Designing a helical minibinder for a bacterial DUF1203 protein

A surface that mixes greasy and charged groups asks two things of a binder: cover the hydrocarbon, and leave each charge with either water or a partner. This site on a bacterial DUF1203 domain-containing protein poses that problem, with prolines, leucine and valine lying among aspartates and arginines on strands and loops.

The target sequence is: MWRRVPGLVVRGHGVASGRKNDPRFPGGTLRMQLPHFRARGLDLSAYYRGTINVCIAPHRYVVRRPRCTFRHVRWHPTEPAEDFSFFDTRLETADGRRYPGLIYYPHPETKPEHVQPPDVLEVLTVFIPGLRYGDPVHLETDPAQLDIVIREAPG

The starting binder has 70 residues and meets the target with two helices and a trailing loop: METEYQKWRRKKRALVRRFRALQKEYHKNGDQKVAKKMAETQALLIKLAKERKKKGLKPAPGEKYVDDED

Structure prediction before any mutation:
């Protein structure tokens, strides 16, 4: 059932966690969004308030059937409403420990800024002490929710 | 002059930089040879991460932590 794909922890834009210190998003966009997800039945309070950006190149992902999708979420008084999907995942660190989590997917067509490349996934999970940018990891994914493919060379 | 941790970190940074350069190339051309080099580089990064843990390599007291991006 689970597919295991190699990944590399990469630096993101810092907007979700608030590291960018954008005054529009005190504490980061994720913190502002969490009450809206909770109101729609998804409680993320156990997770670290930021995403781990995982590059899965040369693989890329294909959305199939998310665990859940929330549409037209107005999480900010002046930013446009956005669509969000979530997919079950596990993050495996190089020492073989696995951490439960979700892939956090703001839909690119409704996201005004900071659209991720098609080979980078944002992972919500618990705080993982010692995980740093440049660390190799693996993601376990459910192909029924989110498929992982590699582009093959022509002929 | 380099500690074992510093040697490990230098190798890790070089491999991360190589992986990111290959990723940029792959985005441009979709070349299967580039994809295979990326997979090899990832495997080396995993091997290096396991080696660090096995050897217990840690920064010396007072040595700055560094991000291993790019």

Every complex described here is a computed model, and every binding outcome is a prediction drawn from such models, not a measurement. Each variant is made from the best design so far, called the reference, and compared with it. Mutations always refer to the binder.

What does R20V/E69L do? Binder R20, in helix 1, lies against target V10, while E69, in the loop, rests on target R11 and Y133.

Prediction: The variant is far inferior by the score. The model cannot place it reliably, so there are no new contacts to interpret, and either replacement of a charged side chain could be responsible.

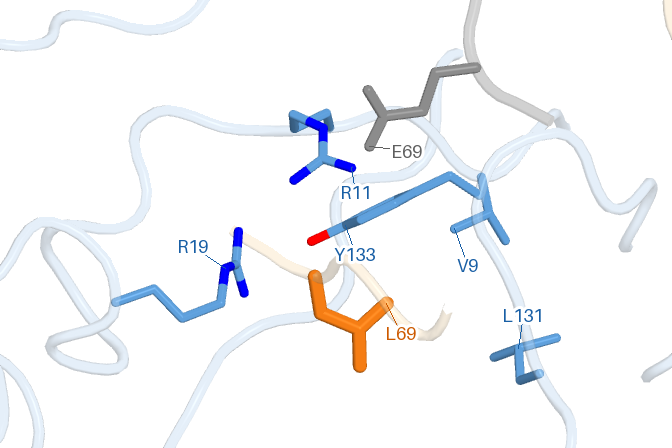
E69L laid onto the reference pose, with the old side chain gray, the new one orange, and target V9, R11, R19, L131 and Y133 blue. Only one of the repeated predictions is pictured each time, with dashes for its possible hydrogen bonds; the discussion ignores those that don't recur across predictions.

How does V16L/A49V fare? It enlarges two nonpolar residues, V16 in helix 1 over target G134 and A49 in helix 2 over target P136.

Prediction: By the score, it is inferior. L16 adds a contact with target L8 and V49 with target A94, but binder R20, K53 and E69 lose their packing against target V10, D95 and Y133, respectively. The extra bulk may keep other side chains from seating.

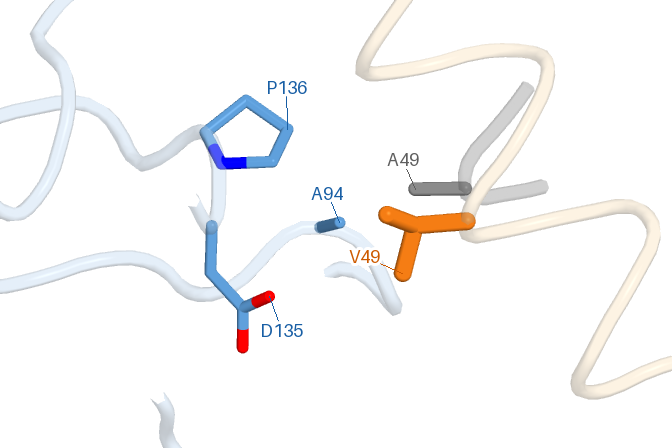
A49V beside target A94, D135 and P136.

What about A35Y/D67L? A35 in helix 2 touches target P58, while loop residue D67 forms a salt bridge with target R11 and leans on target Y133.

Prediction: This pair is far inferior by the score. Y35 still meets P58, but L67 has no lasting partner. The binder shifts, and its Q42 loses a hydrogen bond to the backbone of target G7. Crowding by the ring, loss of the salt bridge, or both could explain this.

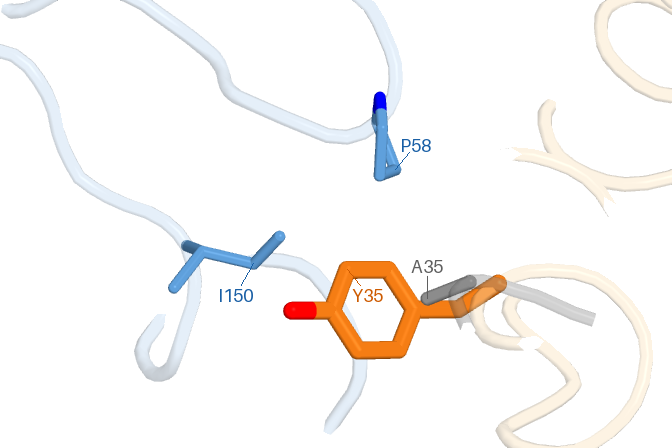
A35Y with target P58 and I150.

What follows from F19R/A49G? F19 in helix 1 covers target L8, and A49 sets its methyl group against target P136.

Prediction: The result is far inferior by the score, with no dependable binding arrangement. Arginine may be costly beside a leucine, and glycine both removes the methyl and tends to loosen helices.

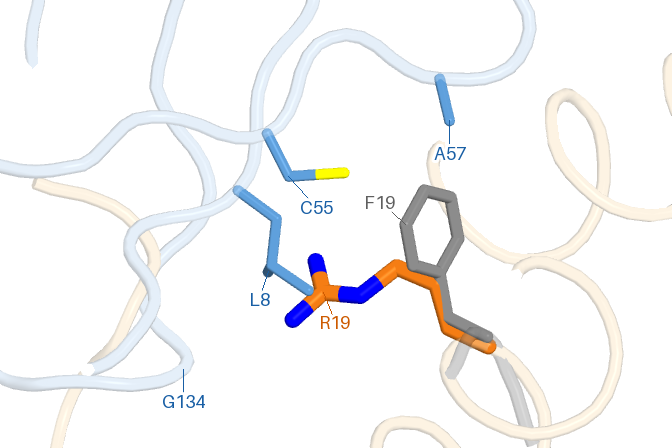
F19R laid onto the reference pose, near target L8, C55, A57 and G134.

How does the binder respond to L45D/D68E? L45 in helix 2 presses on target P136, whereas loop residue D68 only grazes target Y133.

Prediction: It becomes far inferior by the score, and its placement is uncertain. A carboxylate facing a nonpolar proline ring seems the likelier cause, although D68E is not tested alone.

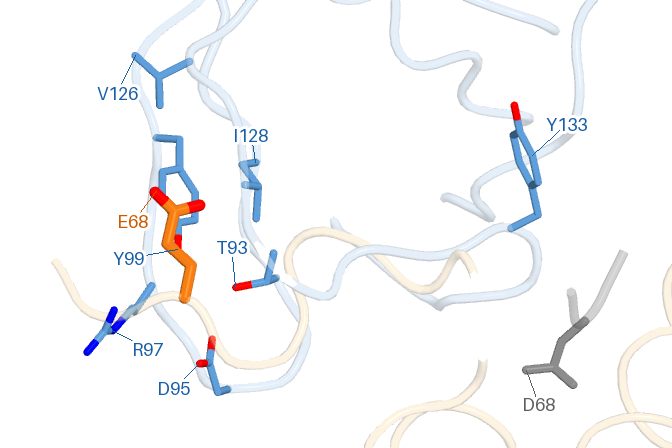
D68E laid onto the reference pose, among target residues including D95, R97 and Y133.

What happens with F19M/M38E? F19 contacts target L8, and M38 in helix 2 lies across target A57 and P58.

Prediction: By the score this variant is far inferior, and no trustworthy complex emerges. Glutamate may have to shed water against alanine and proline without gaining a partner for its charge. The part played by F19M is unknown.

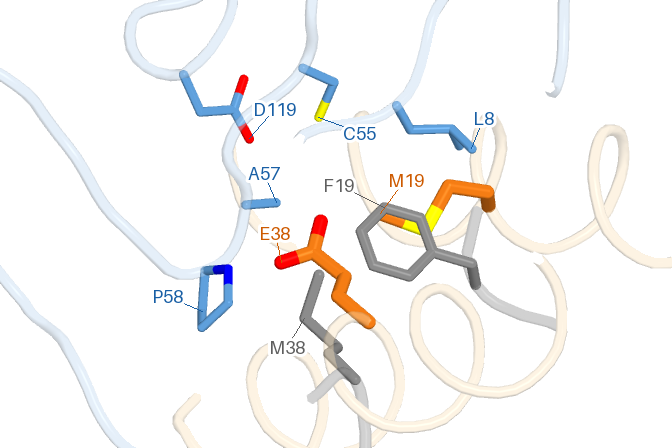
F19M/M38E with target L8, C55, A57, P58 and D119.

Where does L45Y/E69Q land? It puts a ring where L45 meets target P136 and neutralizes E69, which touches target R11 and Y133.

Prediction: It is far inferior by the score, with no settled position on the target. Tyrosine could be too bulky, or the loop may benefit from a negative charge near R11.

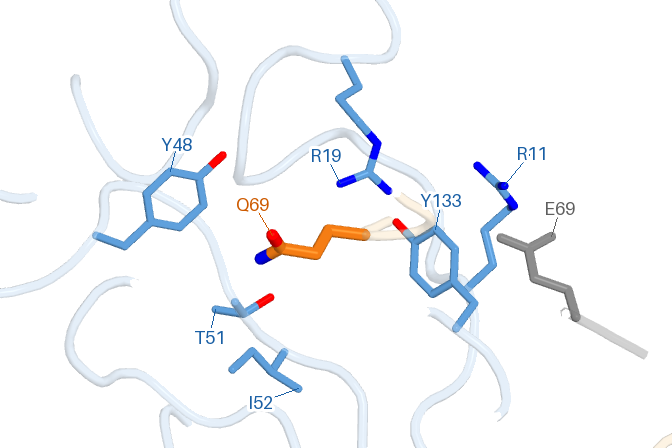
E69Q laid onto the reference pose, with target residues including R11, R19 and Y133.

What does Y26V/L45Y do? L45 again starts on target P136. Y26, in helix 1, rests on target P58 and hydrogen bonds to the backbone of target R151.

Prediction: The combination is far inferior by the score and cannot be placed with confidence. Valine lacks tyrosine's reach and hydroxyl, which may matter. Still, three poor variants now share a replacement of L45, suggesting that leucine suits that spot.

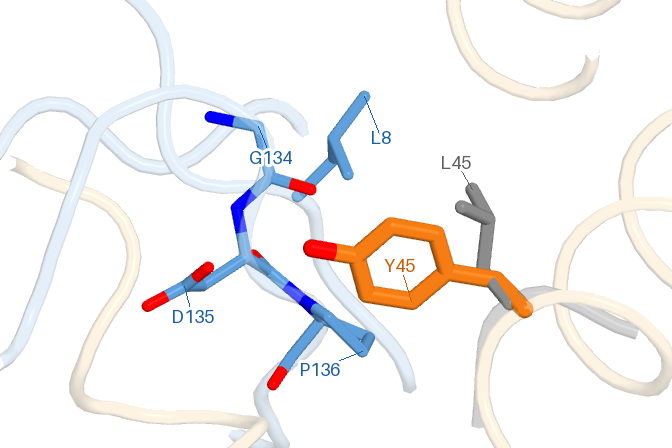
L45Y laid onto the reference pose, beside target L8, G134, D135 and P136.

How does H27R/A35T compare? H27 in helix 1 hydrogen bonds to target D119, and A35 touches target P58.

Prediction: It is about level by the score, so the reference stays. R27 forms a salt bridge with D119 and reaches target P117, while T35 keeps the P58 contact. The binder's loop loses some packing against target R132 and Y133, perhaps offsetting the new charge pair.

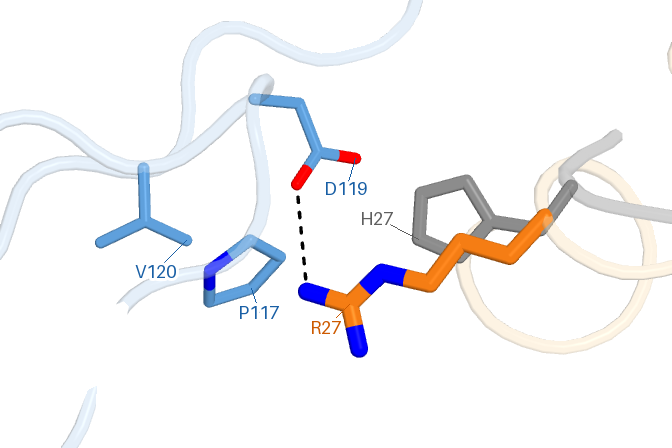
H27R with target P117, D119 and V120.

What comes of A35L/E69W? Both side chains grow, one where A35 meets target P58 and the other where E69 meets target R11 and Y133.

Prediction: Far inferior by the score, this variant has no reliable pose. Position 35 may have room for threonine but not leucine or tyrosine, although losing E69 is an equally plausible cause.

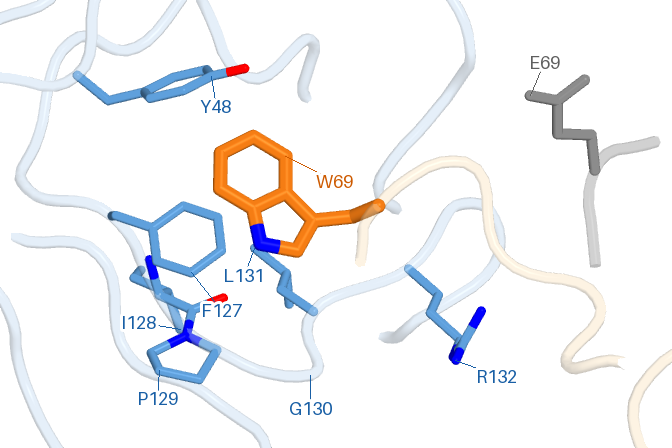
E69W laid onto the reference pose, near target residues including Y48, F127 and R132.

What is the effect of A39L/Y65E? A39 in helix 2 has no consistent target contact, and loop residue Y65 lies against target R132.

Prediction: The variant is superior by the score and becomes the reference, carrying both mutations forward. L39 reaches target P58. E65 stays against R132 and hydrogen bonds to it through its own backbone, while binder D67 gains a salt bridge with R132 and a hydrogen bond to the backbone of target Y133. Fuller coverage of the proline and a better anchored acidic loop may both contribute.

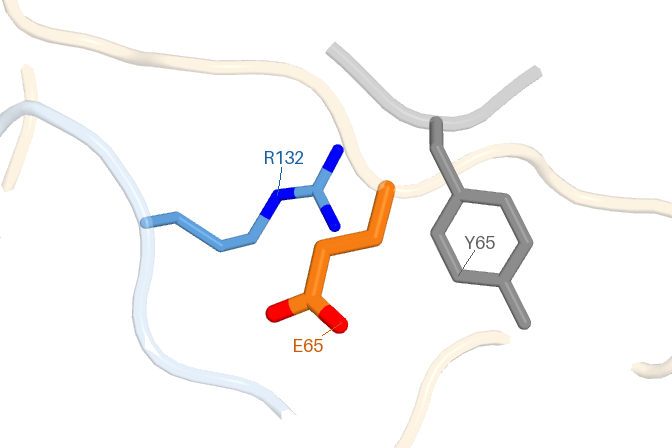
Y65E beside target R132.

What does H27Y/M38L change? H27 supplies a hydrogen bond to target D119, and M38 covers target A57 and P58.

Prediction: By the score, little changes, and neither mutation is kept. Y27 trades the hydrogen bond for contact with target P117 and P118, possibly an even exchange. L38 covers the same residues as methionine, suggesting that another nonpolar side chain can do this job.

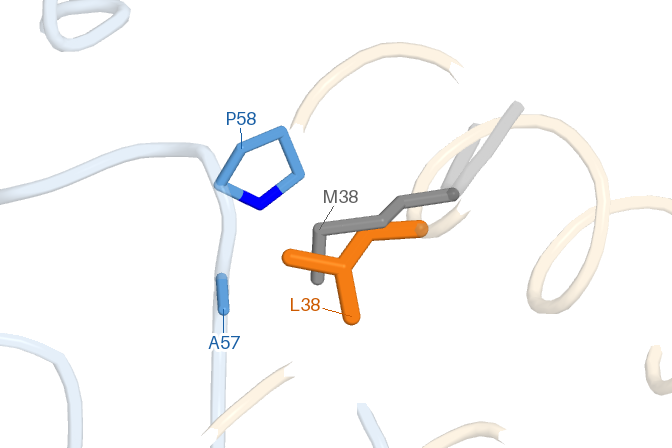
M38L with target A57 and P58.

How does K53M/E65Q perform? K53 in helix 2 touches target D95 and hydrogen bonds to its backbone. E65 contacts target R132 through packing and a backbone hydrogen bond.

Prediction: It roughly ties by the score, leaving the reference in place. M53 lies against target A94 and D95, and Q65 still touches and hydrogen bonds to R132. Binder D68 loses a backbone hydrogen bond with target Y133. Neither of the removed charges appears essential.

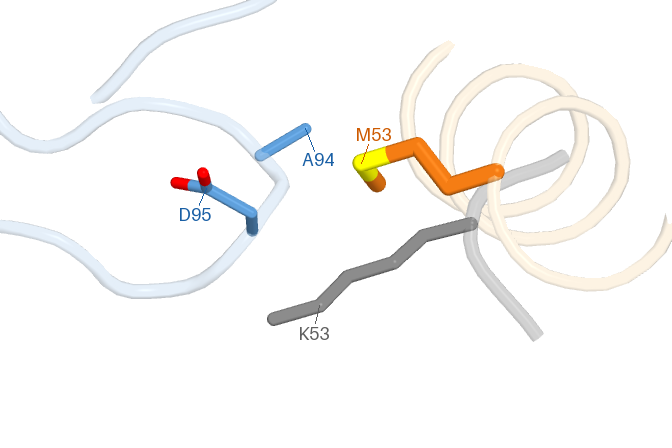
K53M beside target A94 and D95.

What happens to the loop with E65H/D67H? E65 holds target R132, while D67 forms salt bridges with target R11 and R132, touches target Y133 and hydrogen bonds to its backbone.

Prediction: The variant is comparable by the score and is not adopted. The binder shifts, with H65 hydrogen bonding to the backbone of target G130. H67 settles against target Y48, I52 and F127 and hydrogen bonds to Y48 and the backbone of target I128. These contacts may compensate for the lost salt bridges.

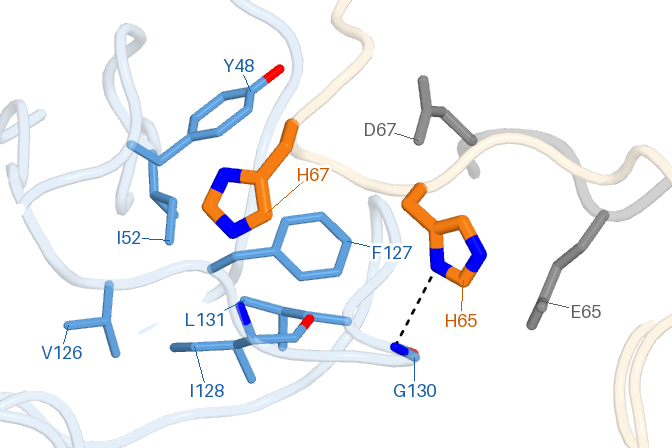
E65H/D67H with the old binder laid onto the new pose, near target residues including Y48, I52, F127, I128 and G130.

What about R20F/K53V? R20 lies on target V10, and K53 touches target D95 and hydrogen bonds to its backbone.

Prediction: Superior by the score, this pair passes into the reference. F20 spans target L8 and V10, while V53 keeps touching D95 without the hydrogen bond. A broad ring plausibly covers this nonpolar patch better than arginine or the short valine tried earlier, but the two mutations cannot be credited separately.

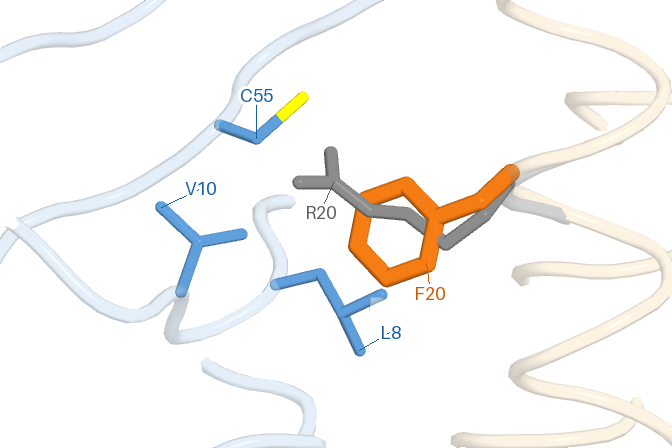
R20F with target L8, V10 and C55.

How does F19I/Q42L fare? In the current reference, F19 contacts target L8, C55 and A57, and Q42 in helix 2 touches target P6.

Prediction: It is superior by the score, and both mutations are kept. L42 lies over target P6 and G7, whereas I19 only brushes L8. Binder K12 swaps packing on target G134 for a hydrogen bond to its backbone, V53 reaches target A94, and K50 comes close to the similarly charged target R4. Leucine may suit the proline and glycine surface better than an amide does, but the contacts do not show whether F19I helps or is merely tolerated.

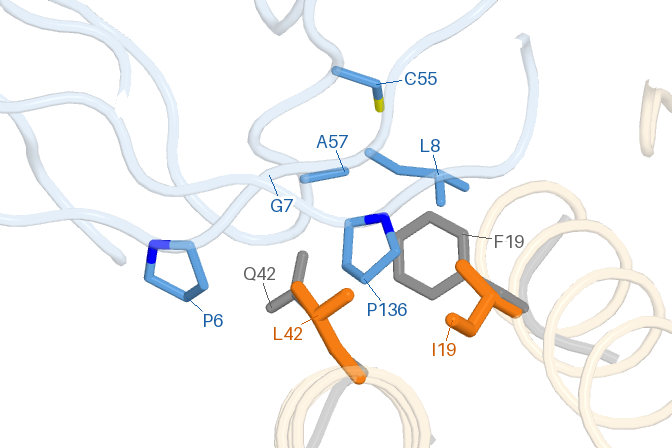
F19I/Q42L with target P6, G7, L8, C55, A57 and P136.

The best design overall carries F19I/R20F/A39L/Q42L/K53V/Y65E. It is far superior to the start by the score, and its interface is modeled with confidence.

Its sequence is: METEYQKWRRKKRALVRRIFALQKEYHKNGDQKVAKKMLETLALLIKLAKERVKKGLKPAPGEKEVDDED

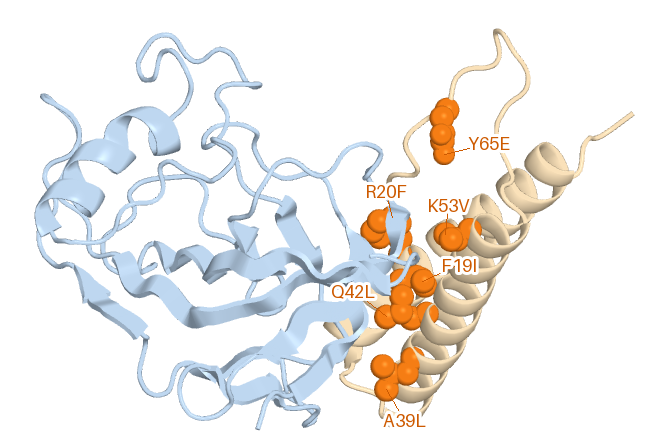
The whole final complex, with the target pale blue, the binder pale orange and side chains that differ from the start as orange spheres.

The predictions favor a binder that covers this target's nonpolar patches with side chains of fitting size. That means an aromatic ring at binder position 20 over target L8 and V10, leucine at 42 over target P6 and G7, and Y26, methionine or leucine at 38, and leucine at 39 around target P58. Binder L45, I46 and a small A49 surround target P136, while V16 covers target G134 and V53 meets target A94 and D95.

Around these patches, the predictions favor polar partners: binder K12 for target D135, Q23 and H27 for target D119, and an acidic loop with E65, D67 and E69 along target R11, R132 and Y133. Binder positions 27, 53 and 65 accept varied chemistry, and histidines at 65 and 67 offer a comparable alternative.

The cautions are less certain, because every mutation comes with a partner. The predictions disfavor variants with charge at binder positions 19, 38 or 45, tyrosine at 45, large side chains at 35, or replacements for A49 or E69. They favor added hydrocarbon where it can reach uncovered target surface, and restraint where a small residue already makes contact.